Designing an antibody Fv against a Sulfolobaceae phosphoesterase domain

The target is a calcineurin-like phosphoesterase domain-containing protein from Sulfolobaceae. The site spans a largely hydrophobic strand surface, neighbouring loops and a lysine-bearing helix. All structures and outcomes here are computed, and no affinity is measured.

Target: MAIMALITRLPCENSLIEKINSLNVDYVVGLGDVECPQFLRDFYGILGEMDNITTMKYLKNTGKLIESSFLTFSTNFSNITITHFPPRLEYGSLIVRNQILTNSPKIVFHGHSEVQKIYNLGLTKIVSIGSGEKGYYVIYDSNMNEIILKRSSH

Starting Fv: VH: QVQLQQSGPEVVKPGASVKMSCKASGYDLKFFSLHWVRQKPGQGLDWIGYIFSLLNYADYDEKFKGKATLTSDTSTSTAYMELSSLRSEDTAVYYCARLVWTIFATRNQHYWGQGTLVTVSS VL: DIVMTQSPDSLAVSLGERVTMNCKSSQSLFPSPKTGNFLAWYQQKPGQSPKLLIYWASTRASGVPDRFSGSGSGTDFTLTISSVQAEDVAVYYCQQKIGLTTFGGGTKLEIK

This is the structural model for those sequences.
């Protein structure tokens, strides 16, 4: 596994795209509602509710679409989950919450929310990426099992 | 334990329409493309189209545009295909299938329904 | 539009023989080393739904015997059965999945 920049809710704005493309990472992983992914380096992502058909077709036609609402994959250290909706009733998903409580992954990254933070649900560490529109993103280094909360200046 | 359960066989006359179903269980139909494939007697697999319910979007192979209509009802976890203006050469088994695989996935699993035989008798 | 061509259309072999069959695409199925080849192989036994054998050109699906292997990259792909068994009588299809989906015409395997 590698170093990933995790983003969500990123509008198609040159300065935001240039910042993400400047990161020294192996992949840019979208957690939904990322506009204009064709301009992002090494992008792979899930869809969110505000994505459009043009974005879906681009990702599907180029093999960059992650067709899963709750994808778990392994690193050398732990099982990592990505999803779009936060694991809560209001402004989130009870389906995601129930899957987390049932499967107990070590770390879950989610989008949709504007607030960047780390919190717990049961035995699981939950990482809210924060809105890309406001400059938030997260670096995950799978070689060191390290989560770094970031915000670009603007 | 993903399962795709298709509706039973149909025998219809030329000119009729048929609507068949594919009930998905063990996963959320909303977040995966569901594909439809035709197989005429003694012939190969012929891709018809897919539906992606999250965005309420269906797309088709050119030769099935105007012939097949794909819809879904995510509240019942059921996808549908309607075939119109049936002719004898439309006699075939019709499959629904989840034919997707992703980067980063620890499992890339494909699932097929059991098929629905449609017989168009003259 | 990506055209998938399989060869031969059919073959007949004795039990225990090694079998190869080929699949060729009109365009590369290898857009990046980070993704791999967008090619799968399916087995369809008489009266059954297709069953996934190989994906990403060379990865065996769960429960598929070791005698099945896939190889190739870009536009040229091969399915190999190292020692054919009686239960391997089937039609084998390749499939591409860049954008829409296309199946090859199939290769029918029979035992002499």
């Amino acid at each position: 596994m590698a170093i990933m920049a995790l983003i969500t809710r990123l509008p198609c704005e040159n300065s935001l795209i240039e910042k993400i493309n400047s990161l020294n990472v192996d992949y840019v992983v979208g957690l939904g509602d990322v506009e204009c992914p064709q301009f992002l380096r090494d992008f792979y992502g899930i869809l969110g509710e505000m994505d459009n058909i043009t974005t879906m077709k681009y990702l599907k036609n180029t093999g960059k679409l992650i067709e899963s609402s709750f994808l778990t994959f392994s690193t050398n250290f732990s099982n990592i989950t990505i999803t779009h909706f936060p694991p809560r009733l209001e402004y989130g998903s009870l389906i995601v919450r129930n899957q987390i409580l049932t499967n107990s992954p070590k770390i879950v990254f989610h989008g949709h929310s504007e607030v960047q933070k780390i919190y717990n649900l049961g035995l699981t560490k939950i990482v809210s990426i924060g809105s890309g529109e406001k400059g938030y993103y997260v670096i995950y280094d799978s070689n060191m099992n390290e989560i770094i909360l970031k915000r670009s200046s603007h | 334990q993903v399962q795709l359960q298709q509706s039973g066989p149909e025998v219809v006359k030329p000119g009729a329409s048929v609507k068949m179903s594919c009930k998905a269980s063990g996963y959320d139909l909303k977040f995966f493309s569901l594909h439809w494939v035709r197989q005429k007697p003694g012939q190969g697999l012929d891709w018809i189209g897919y539906i992606f319910s999250l965005l309420n979007y269906a797309d088709y192979d050119e030769k099935f545009k105007g012939k097949a209509t794909l819809t879904s009802d995510t509240s019942t976890s059921t996808a549908y295909m309607e075939l119109s203006s049936l002719r004898s050469e439309d006699t075939a088994v019709y499959y629904c299938a989840r034919l997707v695989w992703t980067i980063f996935a620890t499992r890339n699993q494909h699932y097929w329904g059991q098929g629905t035989l449609v017989t168009v008798s003259s | 539009d990506i055209v998938m061509t399989q060869s031969p259309d059919s073959l007949a072999v004795s039990l225990g023989e090694r079998v190869t069959m080929n699949c060729k695409s009109s365009q590369s199925l290898f857009p990046s080393p980070k993704t791999g080849n967008f090619l799968a192989w399916y087995q369809q036994k008489p009266g059954q739904s297709p069953k996934l054998l190989i994906y990403w050109a060379s990865t065996r699906a769960s429960g598929v015997p070791d005698r099945f292997s896939g190889s190739g990259s870009g536009t040229d792909f091969t399915l190999t059965i190292s020692s054919v068994q009686a239960e391997d009588v089937a039609v084998y299809y390749c499939q591409q999945k860049i954008g829409l989906t296309t199946f090859g015409g199939g290769t029918k395997l029979e035992i002499k």

Numbering is sequential along each chain, and antibody residues are marked heavy or light. Initially, heavy CDR-H3 covers the target's strands around Tyr44 and Leu71, CDR-H1 meets its Glu67–Ser69 loop, and CDR-H2 lies against its helix. Each round is built on, and compared with, the best design so far.

In round 1, the predicted verdict on heavy Y57N and T102S is sharply reduced binding. Heavy Tyr57 originally rests on target Ile53, Met56 and Lys57, hydrogen bonding to the last, while heavy Thr102 touches target Ile66. Both replacements remove nonpolar surface, but the variant has no reliable pose to interpret.

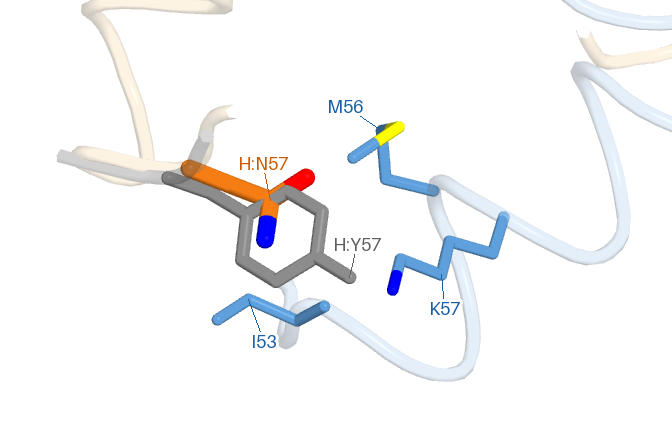
Heavy Y57N beside target Ile53, Met56 and Lys57, with the old side chain gray, the new one orange and target residues blue. Here and below, any dashes link polar atoms that lie close in one sampled model; some don't hold up in repeat predictions, and the text doesn't count them.

In round 2, heavy Y50F and L54Y increase the predicted affinity. Heavy Phe50 keeps the contact with target Lys60, while heavy 54 moves from target Leu47 to Gly48, Ser69 and Phe85. The pose shifts, trading some helix contacts for hydrogen bonds from the CDR-H1 backbone to target Ser68 and Ser69, which may explain the gain. Both edits are kept.

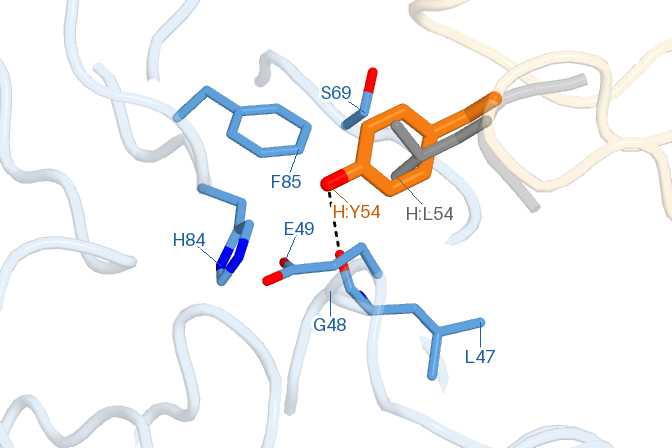
Heavy L54Y near target Leu47, Ser69 and Phe85, with the old binder laid onto the new pose.

For round 3, heavy F31W, F32L and I103W, predicted affinity declines. Heavy Trp31 abandons target Phe70, Ile95 and Gln99 for the area around Phe85, and heavy Leu32 loses target Ser68 and Leu71. Heavy Trp103 still meets target Tyr27 and Tyr44. The pose shifts and backbone bonds to the loop disappear, suggesting that the phenylalanines help seat CDR-H1.

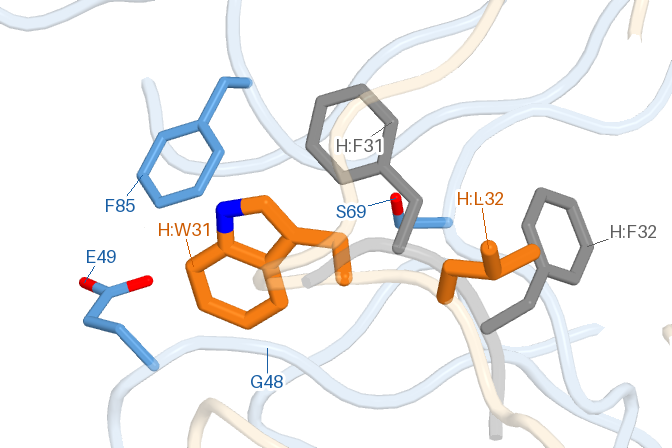
Heavy F31W and F32L near target Gly48, Glu49, Ser69 and Phe85, with the old binder laid onto the new pose.

Round 4 tries heavy F32W, S33H and I103E, and modelled binding is much weaker, with no dependable pose. Heavy Ser33 normally bonds to target Glu67 through backbone and side chain, so extra bulk here and next door may crowd the loop. Glutamate also seems ill suited to the tyrosine surface under heavy Ile103.

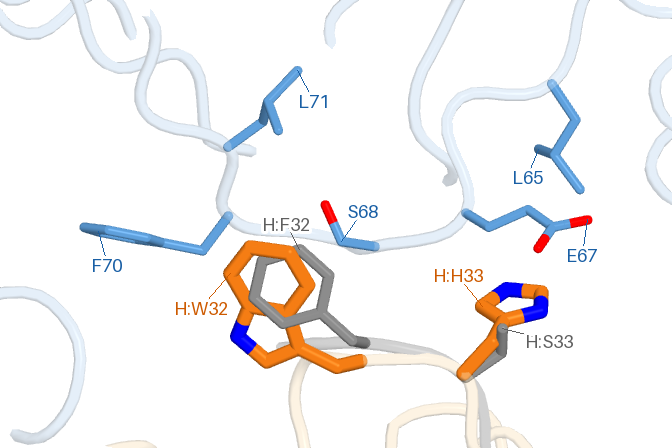
Heavy F32W and S33H beside target Glu67, Ser68 and Leu71.

In round 5, heavy D28L and I103L greatly decrease the expected affinity. Heavy 28 still touches target Ile95, and heavy 103 still touches target Tyr27 and Tyr44. Elsewhere, heavy Lys30 loses its backbone bond to target Ser69, but the contacts hardly explain so large a drop.

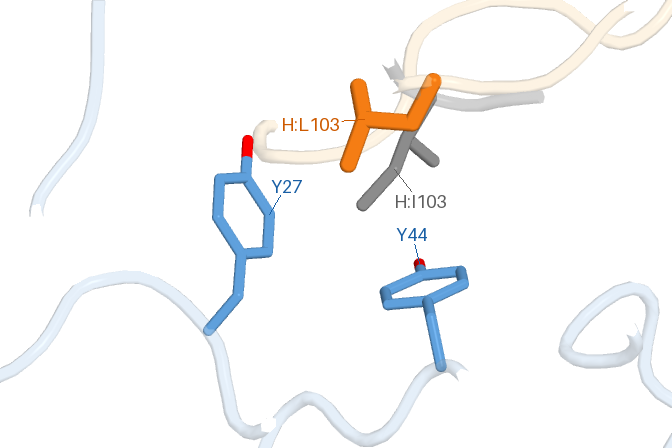
Heavy I103L against target Tyr27 and Tyr44.

With heavy F50V and light T35P and K97Y in round 6, predicted affinity falls. Heavy Val50 no longer reaches target Lys60, and light Pro35 only grazes target Tyr44. Light Tyr97 removes a charge clash with target Lys60 but forfeits a salt bridge to Glu67. Any of these losses could matter.

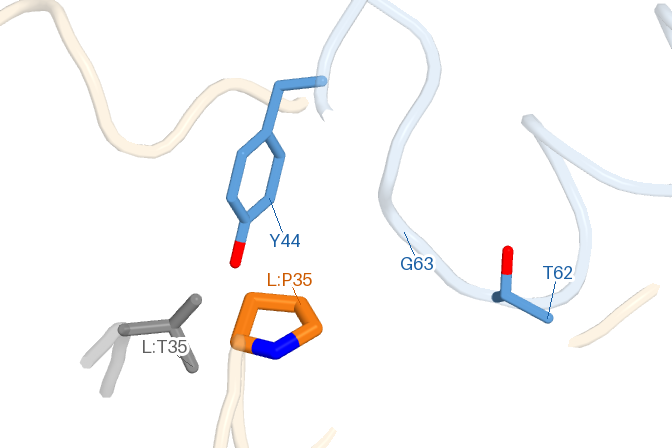
Light T35P near target Tyr44, Thr62 and Gly63.

The computed verdict on round 7, heavy Y54M and F104L, is reduced binding. Heavy Met54 gains target Leu47 but loses Phe85. Heavy Leu104 keeps target Val29, Leu71 and Phe73 and gains Ile66, but misses Met4, perhaps filling this hydrophobic patch less fully than the ring. CDR-H1 also loses backbone bonds.

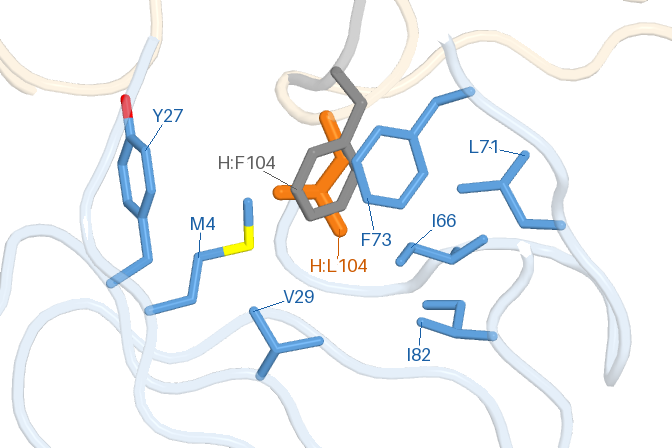
Heavy F104L among target Met4, Val29, Ile66, Leu71 and Phe73.

In round 8, heavy Y54L and H110N with light P31I raise the predicted affinity. Heavy Leu54 gives up target Ser69 and nestles against Leu47, Gly48, Glu49 and Phe85. Heavy Lys30 exchanges its backbone bond for a salt bridge to target Glu49, a plausible contributor. Light Ile31 newly brushes target Thr62 and Gly63, while heavy 110 makes no lasting contact either way. All three edits carry forward.

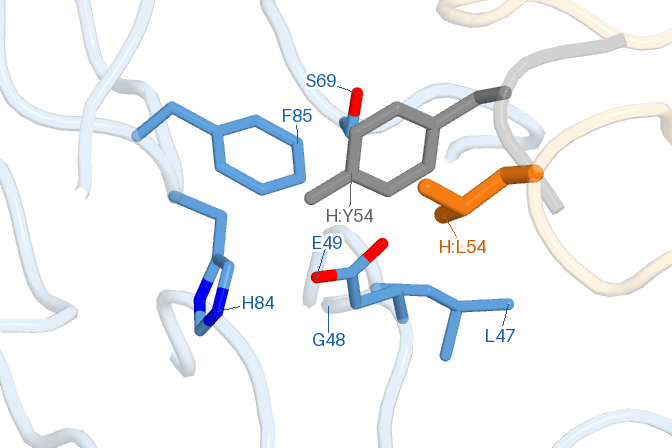
Heavy Y54L beside target Leu47, Gly48, Glu49 and Phe85.

For round 9, light P33K and I98V, expected affinity declines. The shorter light Val98 retains only a glancing contact with target Asn61. Light 33 has no stable contact before or after, though removing proline might loosen CDR-L1.

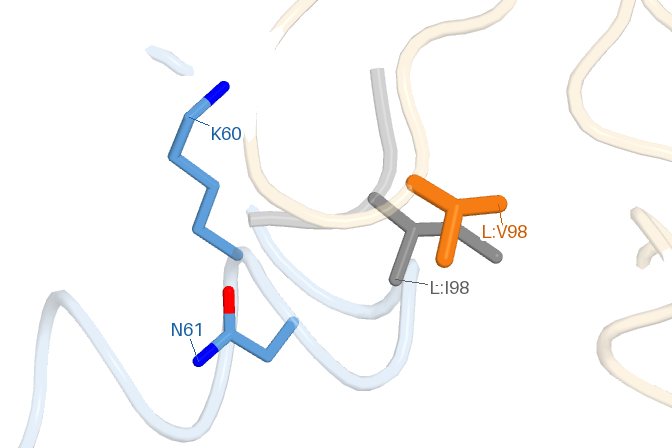
Light I98V near target Lys60 and Asn61.

Round 10 brings heavy K30I and W101Y with light L100Q, and predicted binding is essentially unchanged. Heavy Ile30 loses the salt bridge to target Glu49 and just skims Ser69, suggesting the bridge is dispensable. The other edited positions stay clear of the target. These edits are not kept.

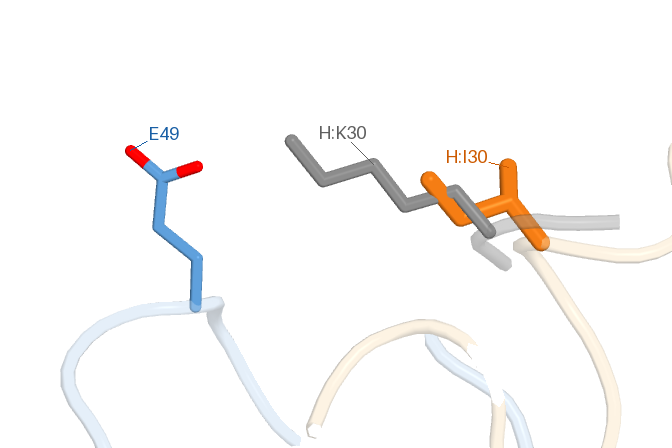
Heavy K30I near target Glu49.

In round 11, heavy L54Y and light P33K decrease the modelled affinity. Heavy Tyr54 keeps target Phe85 and gains Ser69, but leaves Leu47, Gly48 and Glu49, and the heavy Lys30 salt bridge breaks. Light Lys33 again makes no lasting contact, and either edit could be responsible.

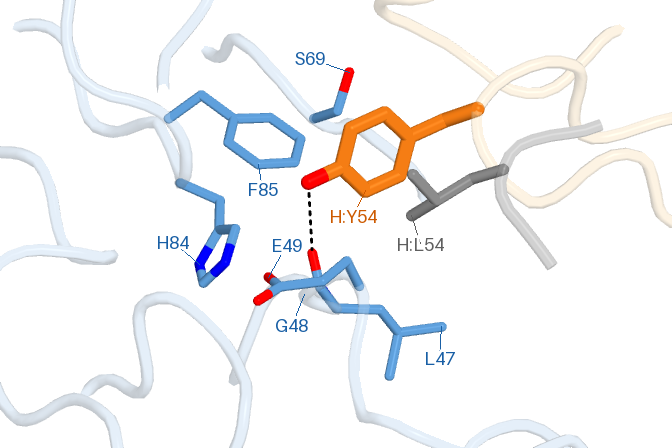
Heavy L54Y near target Leu47, Glu49, Ser69 and Phe85.

With heavy F52S, T102S and R107N in round 12, predicted affinity drops. Heavy Ser52 loses the ring's contacts with target Leu47, Glu67 and Ser68, and heavy Ser102 has only a weak hold on target Leu71. Heavy 107 remains off the interface. Heavy Ser33 loses its bonds to target Glu67, so the lost packing may have supported them.

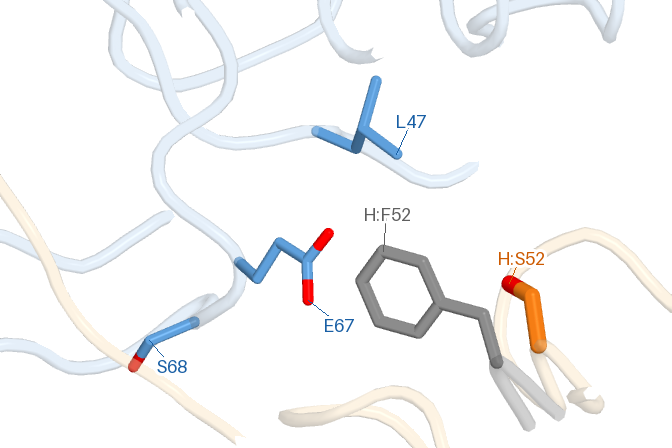
Heavy F52S beside target Leu47, Glu67 and Ser68.

The predicted verdict on round 13, heavy L54F and D59E with light T35N, is greatly reduced binding. Heavy Phe54 keeps target Gly48 and Phe85 but loses Leu47 and Glu49, while heavy 59 remains marginal to target Lys57. Light Asn35 loses threonine's hydrogen bond and packing with target Tyr44. The heavy Ser33 backbone bond to target Glu67 also goes, so the damage looks distributed.

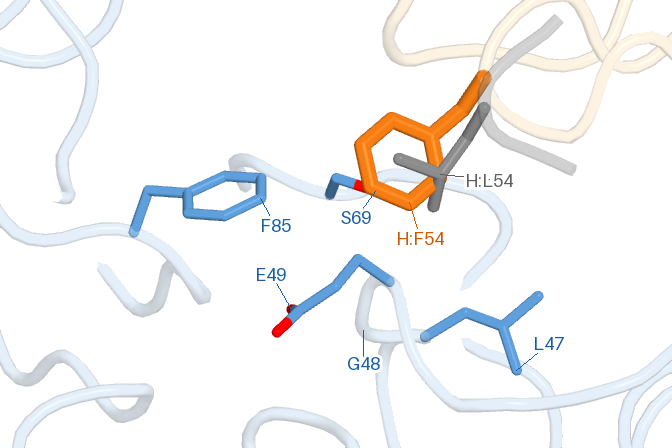
Heavy L54F near target Leu47, Gly48, Glu49 and Phe85.

In round 14, heavy T102D and light I98V sharply lower the computed affinity. Heavy Asp102 still lies against target Leu71, probably a poor environment for a carboxylate, and light Val98 again loosens on target Asn61. Heavy Ser33 loses its bonds to target Glu67.

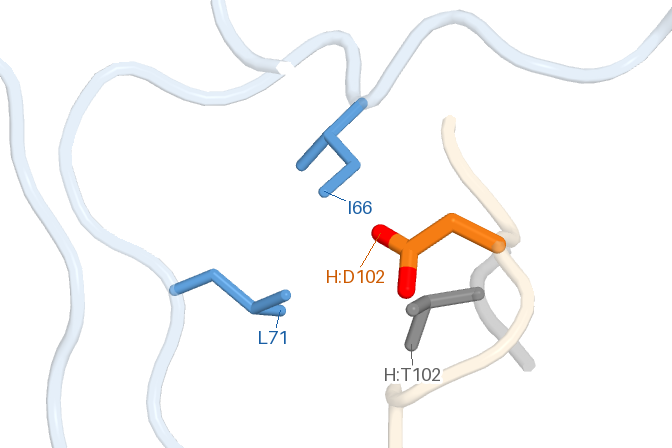
Heavy T102D beside target Ile66 and Leu71.

For round 15, heavy K30I and L54Y, predicted affinity improves. Heavy Tyr54 hydrogen bonds to the backbone of target Leu47 and lies on Ser69 and Phe85. Heavy Ile30 swaps the salt bridge for a backbone bond to target Ser69, and heavy Phe31 regains its bond to target Ser68. Neither edit brought a gain in round 10 or 11, so they may cooperate, although their earlier companions could have masked a benefit. Both are kept.

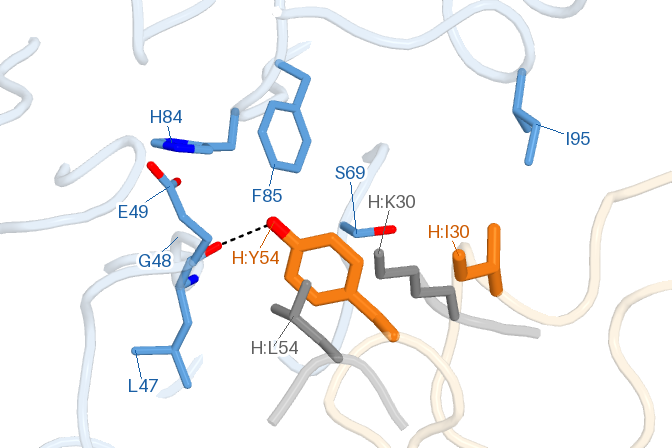
Heavy L54Y and K30I near target Leu47, Glu49, Ser69 and Phe85.

This design is the overall best, with a confidently modelled interface and far better predicted binding than the start. It carries heavy K30I, Y50F, L54Y and H110N, and light P31I.

Final Fv: VH: QVQLQQSGPEVVKPGASVKMSCKASGYDLIFFSLHWVRQKPGQGLDWIGFIFSYLNYADYDEKFKGKATLTSDTSTSTAYMELSSLRSEDTAVYYCARLVWTIFATRNQNYWGQGTLVTVSS VL: DIVMTQSPDSLAVSLGERVTMNCKSSQSLFISPKTGNFLAWYQQKPGQSPKLLIYWASTRASGVPDRFSGSGSGTDFTLTISSVQAEDVAVYYCQQKIGLTTFGGGTKLEIK

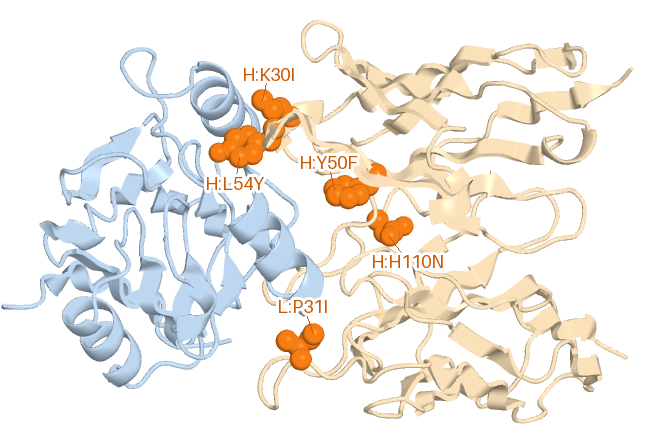
The final complex, with the target pale blue, the binder pale orange and side chains that differ from the start as orange spheres.

The predictions favor a binder that holds the target's Glu67–Ser69 loop through the backbone of heavy 30, 31 and 33. Phenylalanines at heavy 31, 32 and 52 pack around that loop, while heavy Ser33, heavy His35 and light Lys97 supply polar partners for target Glu67. On the strands, they favor uncharged packing from heavy Thr102, Ile103 and Phe104, with light Thr35 bonding to target Tyr44. Along the helix, they favor rings at heavy 50 and 57, and light Ile98 against target Asn61. Heavy 54 depends on context, with tyrosine doing best alongside heavy Ile30.

The predictions argue against shrinking these packing residues, enlarging heavy 31–33, placing acids at heavy 102 or 103, or swapping light Pro33 for lysine. Since every round combines edits, these preferences remain inferences about individual positions.